# A nanobody against a DUF4160 domain-containing protein

How can a binder grip a strand and a helix that mix greasy and charged side chains? That is the problem posed by this site on a DUF4160 domain-containing protein from Chloroflexota. The strand offers backbone hydrogen bonds, while the helix carries leucines alongside a lysine and a glutamate.

Target sequence: MSPTVLNRREHGFDVRIYTKDHAPAHVHVFNGDNEAKVSLDPIAVIDNWGFSNRDIKNILELILKYQARLLQVWDTYHPIRQEGDEDDSSE

Starting nanobody: QVQLQESGGGLVQAGGSLRLSCAASGRTSSISGMGWFRQAPGKEREFVAAIRFIGDSTYDADSVKGRFAISRDNAKNTVYLQMNSLKPEDTAVYYCAADDLVGFTTLASQYDYWGQGTQVTVSS

A model of the two together, with the target as the first chain:
Amino acid sequence: MSPTVLNRREHGFDVRIYTKDHAPAHVHVFNGDNEAKVSLDPIAVIDNWGFSNRDIKNILELILKYQARLLQVWDTYHPIRQEGDEDDSSE
Amino acid sequence: QVQLQESGGGLVQAGGSLRLSCAASGRTSSISGMGWFRQAPGKEREFVAAIRFIGDSTYDADSVKGRFAISRDNAKNTVYLQMNSLKPEDTAVYYCAADDLVGFTTLASQYDYWGQGTQVTVSS
């Protein structure tokens, strides 16, 4: 499953989260035939297929603006729940 | 205009260490991050590590994670690459790069300023 979290009509790019992942948290960014892979923590452009340097800068600004929301959505769509005591209260 | 000058390259045996330096001069207020790339003969230039000046946060390529560490001396406009547990595969010309970084990027095309490079050779 790869829900679109930010849509192209409103933000200029489709930002999708794949719920079946291998860490670390990341998104796939699309516009037309172009795609980029961007990690969320830290925010880093990992791969680019077709986006210009200006597009990459705009993508980074968008991901920075919505980082907290994108991480929340990543966590929400994670398909794995363990039964029993799982300690995730690391502060 | 920003000028970057690398230093600290050389010949070292496998398993050894080197520390590279990159000094920035000129209009250094126009940059907010620096990084290291490397290029072996016949290969594309490859991202190694980057540091953003805000918070001194860092990002390392998987191929060097745990072995290399990027750091910064704010007072001297100098960035360092500490290279430990060197392997023959690390042999390359190492380039310092700088830009007004919004976030991290592994894409060389996003960096406007480049040094001339320093050779690192790791012998077996």

Numbering is sequential along each chain, with no antibody scheme applied. On the target, a loop at Pro42 and Ile43 leads into a strand from Ala44 to Asn48, and the helical part spans Asn53 to Leu64. The starting binder meets this surface with CDR3 and with Tyr59 of CDR2.

All structures and binding outcomes here are computed, not measured. Each variant is built on and compared with the incumbent, the best design so far.

## Tyr59Ile + Thr106Ile

Q: Does Tyr59Ile + Thr106Ile make the binder bind the target better?

A: Yes, predicted binding rises sharply, and this variant becomes the incumbent. Binder Tyr59 lay against target Pro42, Ala44 and Ile46, whereas Ile59 touches only Pro42. Binder Ile106 keeps the backbone pairing with target Val45 but trades threonine's other hydrogen bonds, to the Val45 and Ile46 backbone, for packing on Ile46.

Elsewhere in the binder, Asp100 gains a salt bridge to target Lys57, Leu101 settles against target Lys57 and Leu60, and Gln110 loses a hydrogen bond to target Asn53. The added CDR3 contacts may explain the gain, but neither substitution can be credited alone.

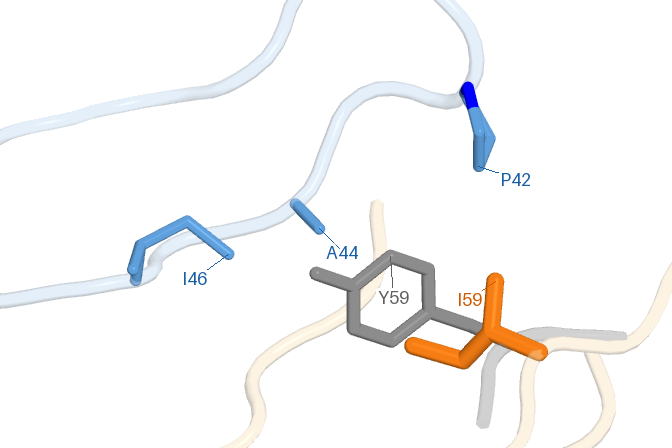
Tyr59Ile near target Pro42, Ala44 and Ile46, with the old side chain gray, the new one orange and target residues blue. In every panel, a dashed line is a polar contact in that particular model; the text goes by what most predictions agree on, which may be fewer bonds.

## Thr105Gly

Q: How does Thr105Gly change binding?

A: It severely erodes predicted binding. Binder Thr105 rests on target Val45, and with glycine no reliable pose emerges. Removing the side chain probably costs both packing and stiffness where CDR3 follows the target strand.

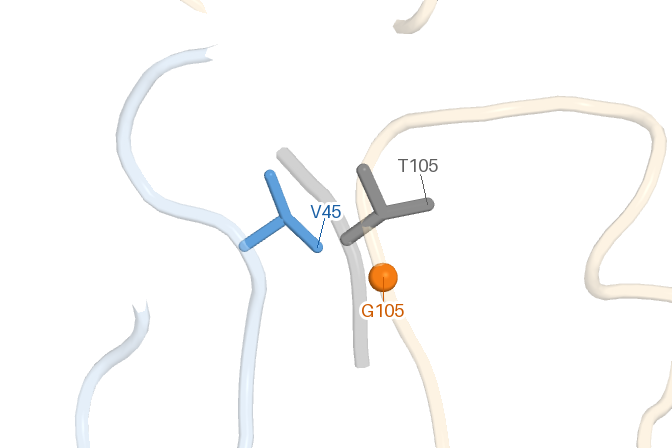
Thr105Gly beside target Val45.

## Leu101Ile

Q: If you tried Leu101Ile, what outcome would you anticipate?

A: A steep decline in predicted binding. Binder Leu101 lies against target Lys57 and Leu60, but its isomer leaves the complex uncertain. Isoleucine branches closer to the backbone, so shape seems to matter here beyond hydrophobicity.

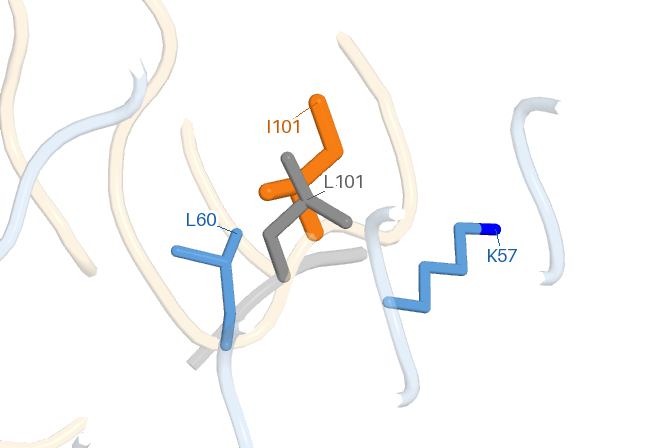
Leu101Ile beside target Lys57 and Leu60.

## Asp100Glu + Leu107Glu

Q: Does Asp100Glu + Leu107Glu improve binding?

A: No, the variant is predicted to bind far worse and has no dependable placement. In the incumbent, binder Asp100 pairs with target Lys57, and binder Leu107 covers target Val45 through Asn48. Glutamate at 107 would put a negative charge near hydrophobic residues and target Asp47, while the longer acid at 100 could disturb the salt bridge. Either or both may be responsible.

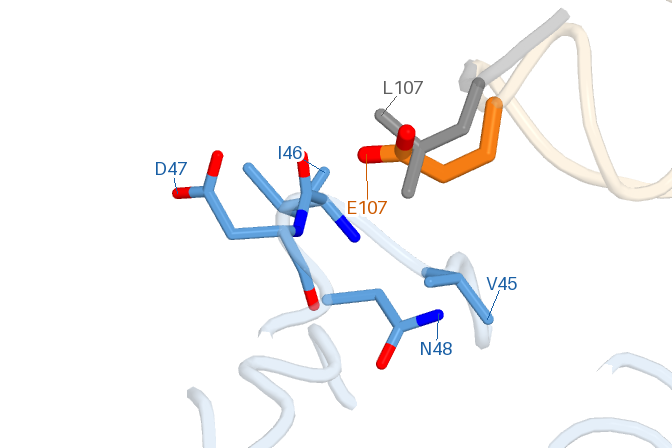
Leu107Glu laid onto the incumbent's pose, with target Val45, Ile46, Asp47 and Asn48.

## Gly103Lys

Q: What does Gly103Lys do to binding?

A: It greatly weakens predicted binding. Binder Gly103 only grazes target Ile43 and Leu60, and the lysine variant cannot be placed with confidence. A long, charged side chain is probably a poor match for these nonpolar neighbors.

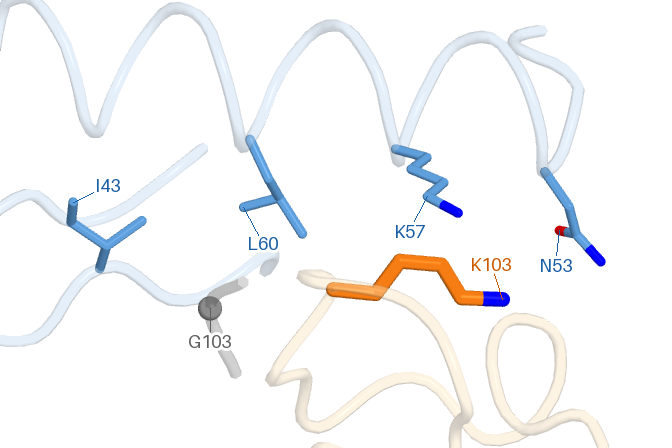
Gly103Lys superimposed on the incumbent's pose, with target Ile43, Asn53, Lys57 and Leu60.

## Phe104Tyr

Q: What would you expect from Phe104Tyr?

A: A large drop in modelled binding. Binder Phe104 sits against target Pro42, Ile43 and Ala44, and its backbone hydrogen-bonds to that of target Ile43 and Val45. Tyrosine adds only a hydroxyl, yet the pose becomes unreliable. That group may lack room or a polar partner.

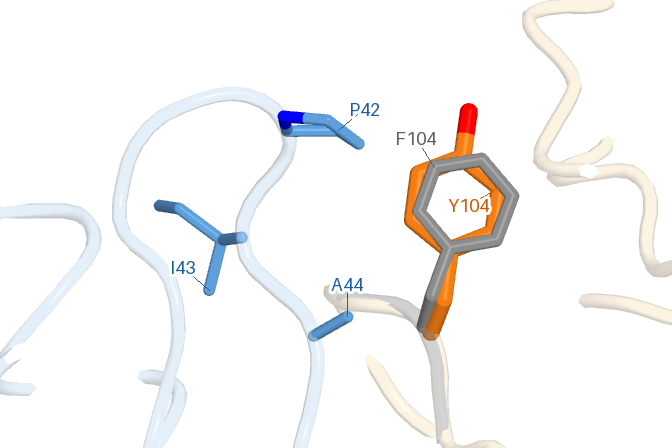
Phe104Tyr beside target Pro42, Ile43 and Ala44.

## Gly103Asp

Q: Does Gly103Asp strengthen binding?

A: No, predicted binding is much worse. The light contact of binder Gly103 with target Ile43 and Leu60 gives way to an unsettled complex. Aspartate is shorter than lysine and opposite in charge, so the two results suggest that this nonpolar spot disfavors charge of either sign.

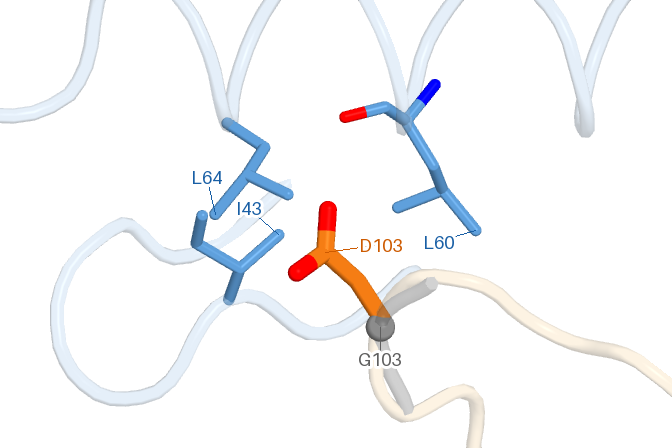
Gly103Asp laid onto the incumbent's pose, with target Ile43, Leu60 and Leu64.

## Phe104Thr

Q: Briefly, how does Phe104Thr affect binding?

A: It cuts predicted binding heavily, leaving no trustworthy pose. Threonine could in principle make the same backbone hydrogen bonds as binder Phe104. Its small, polar side chain, however, is unlikely to replace the ring's packing on target Pro42, Ile43 and Ala44.

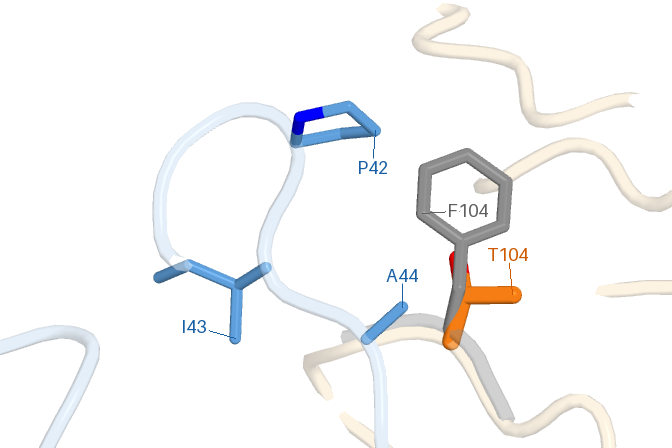
Phe104Thr beside target Pro42, Ile43 and Ala44.

## Val102Tyr

Q: What outcome would you anticipate for Val102Tyr?

A: A marked decline in computed binding. Binder Val102 nestles against Leu60, Glu61 and Leu64 on the target helix, and no convincing arrangement is found with tyrosine. The ring may be too large for a position so close to the helix.

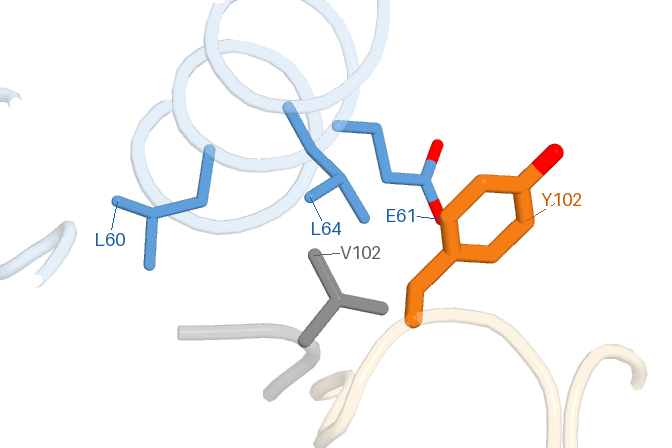
Val102Tyr beside target Leu60, Glu61 and Leu64.

## Val102Phe

Q: Does Val102Phe give better binding?

A: No, binding is predicted to be far weaker. Binder Val102's fit against target Leu60, Glu61 and Leu64 again gives way to a doubtful pose. Phenylalanine lacks tyrosine's hydroxyl, so ring bulk is the likelier shared problem.

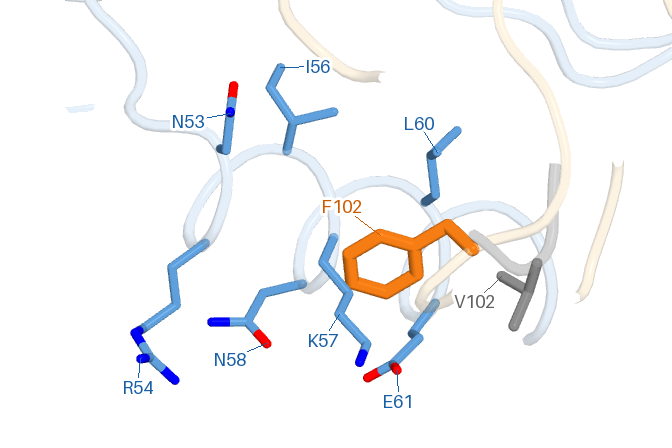
Val102Phe superimposed on the incumbent's pose, with target helix residues including Lys57, Leu60 and Glu61.

## Ile59Tyr + Gln110Asn

Q: How does Ile59Tyr + Gln110Asn change binding?

A: It sharply erodes predicted binding, and the binder's position becomes uncertain. In the incumbent, binder Ile59 touches target Pro42 and binder Gln110 touches target Ile56. The restored tyrosine may suit the revised interface poorly, or the shorter asparagine may fall short of Ile56. This variant cannot separate the two.

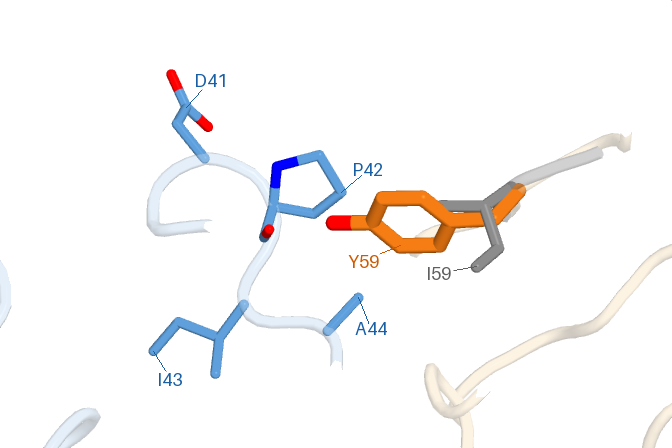
Ile59Tyr laid onto the incumbent's pose, with target Asp41, Pro42, Ile43 and Ala44.

## Phe104Val

Q: If you tried Phe104Val, what would you expect?

A: A large loss of predicted binding, with no well-defined complex. Valine is nonpolar, but probably too short to cover target Pro42, Ile43 and Ala44 as binder Phe104 does. Together with tyrosine and threonine, it points to a need for a broad side chain with no polar group.

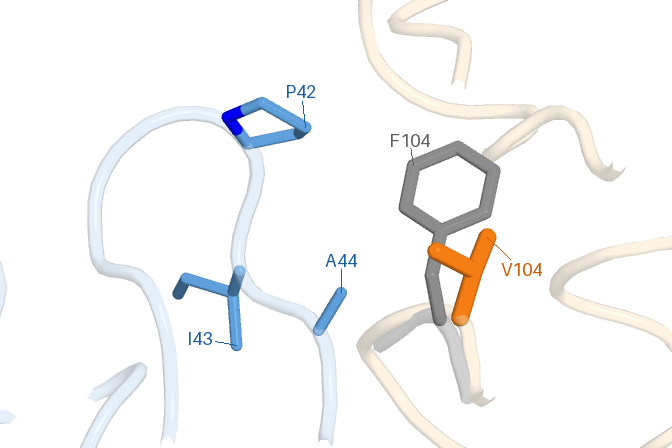
Phe104Val beside target Pro42, Ile43 and Ala44.

## Leu101Pro

Q: Does Leu101Pro help the binder hold the target?

A: No, modelled binding falls a long way, and the pose is in doubt. Proline restricts the backbone and lacks the reach that brings binder Leu101 onto target Lys57 and Leu60. As with isoleucine, the likely trouble is the loss of leucine's particular shape.

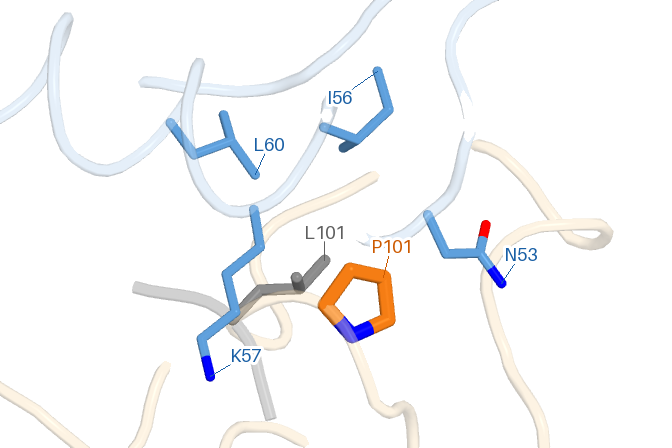
Leu101Pro beside target Asn53, Ile56, Lys57 and Leu60.

## Ile59Pro

Q: In brief, what does Ile59Pro do to binding?

A: It lowers predicted binding drastically, and no credible pose remains. Binder Ile59 touches only target Pro42, so contacts alone hardly explain the size of the loss. Proline, which has no backbone NH, may distort the binder's own structure around CDR2.

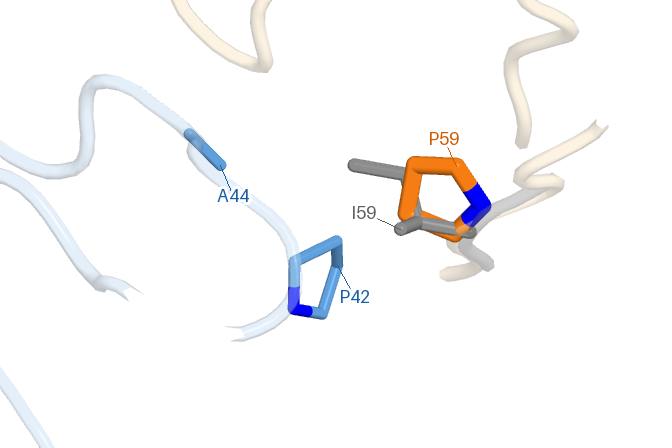
Ile59Pro superimposed on the incumbent's pose, with target Pro42 and Ala44.

## Gly103Ala

Q: What outcome would you anticipate from Gly103Ala?

A: An improvement in predicted binding, making this variant the incumbent. Where binder Gly103 merely brushed target Ile43 and Leu60, alanine packs against both. Its methyl group appears to fill a small hydrophobic gap between the target's loop and helix, without the bulk or charge of lysine and aspartate.

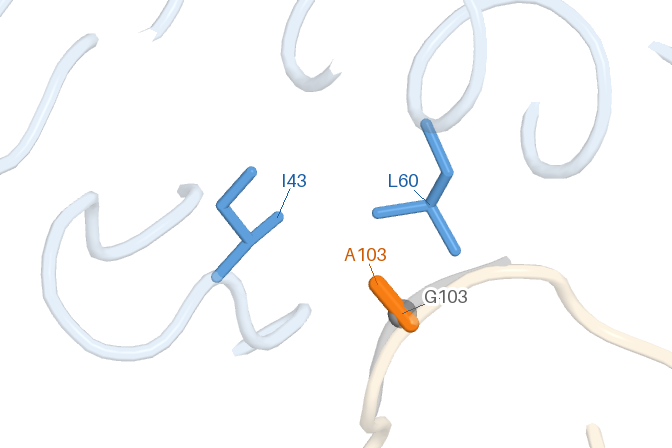
Gly103Ala beside target Ile43 and Leu60.

## Thr105Pro

Q: Does Thr105Pro make for tighter binding?

A: No, the variant is predicted to bind far worse and finds no secure placement. Binder Thr105 touches target Val45 and lies between two binder residues that pair with the target backbone. Proline may kink this stretch where glycine may loosen it, and both give up threonine's side chain.

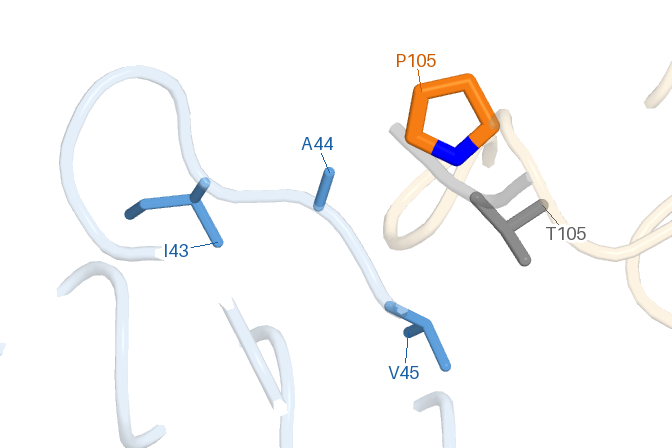
Thr105Pro laid onto the incumbent's pose, with target Ile43, Ala44 and Val45.

## Val102Pro

Q: How does Val102Pro change binding?

A: It boosts predicted binding, and the variant replaces the incumbent. Binder Pro102 keeps valine's contacts with target Leu60, Glu61 and Leu64 and adds one with target Lys57. Its compact ring seems to fit where the aromatic rings do not, and it may also steady CDR3 in its bound shape.

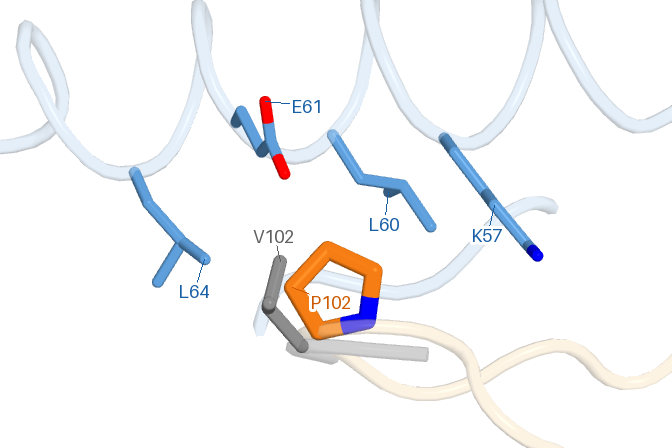
Val102Pro beside target Lys57, Leu60, Glu61 and Leu64.

## The resulting design

The best design overall carries Tyr59Ile + Val102Pro + Gly103Ala + Thr106Ile. It is predicted to bind far better than the starting nanobody, with a confidently modelled interface.

Final sequence: QVQLQESGGGLVQAGGSLRLSCAASGRTSSISGMGWFRQAPGKEREFVAAIRFIGDSTIDADSVKGRFAISRDNAKNTVYLQMNSLKPEDTAVYYCAADDLPAFTILASQYDYWGQGTQVTVSS

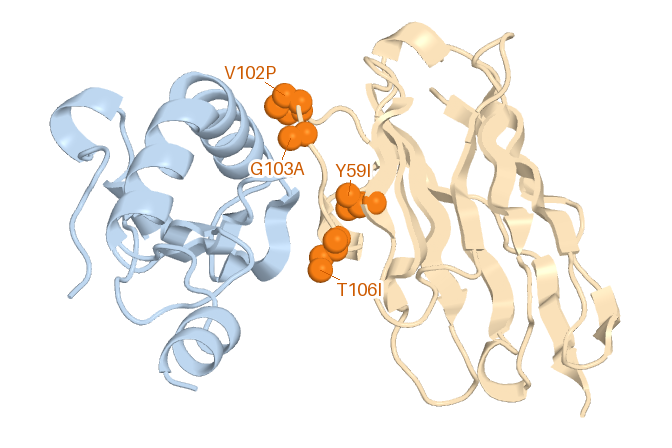
The whole final complex, with the target pale blue, the binder pale orange and the side chains that differ from the start as orange spheres.

## What this target wants from a binder

The predictions favor a closely fitted, mostly nonpolar CDR3 that spans the target's helix and strand.

On the helix side, they favor leucine at binder position 101 against target Lys57 and Leu60, a compact residue at 102, preferably proline, and alanine at 103 between target Ile43 and Leu60. Binder Asp100 adds a salt bridge to target Lys57, and binder Gln110 rests on target Ile56, though neither is tested alone.

Along the loop and strand, they favor phenylalanine at binder position 104 and threonine at 105, with the backbones of 104 and 106 hydrogen-bonded to the target's. Binder Ile106 and Leu107 cover the strand and binder Ile59 meets target Pro42, but their support comes mostly from paired substitutions.

In the binder, the predictions argue against aromatic rings at 102, charge at 103, a smaller or hydroxyl-bearing residue at 104, isoleucine at 101 and glycine at 105. Proline is favored at 102 but disfavored at 59, 101 and 105.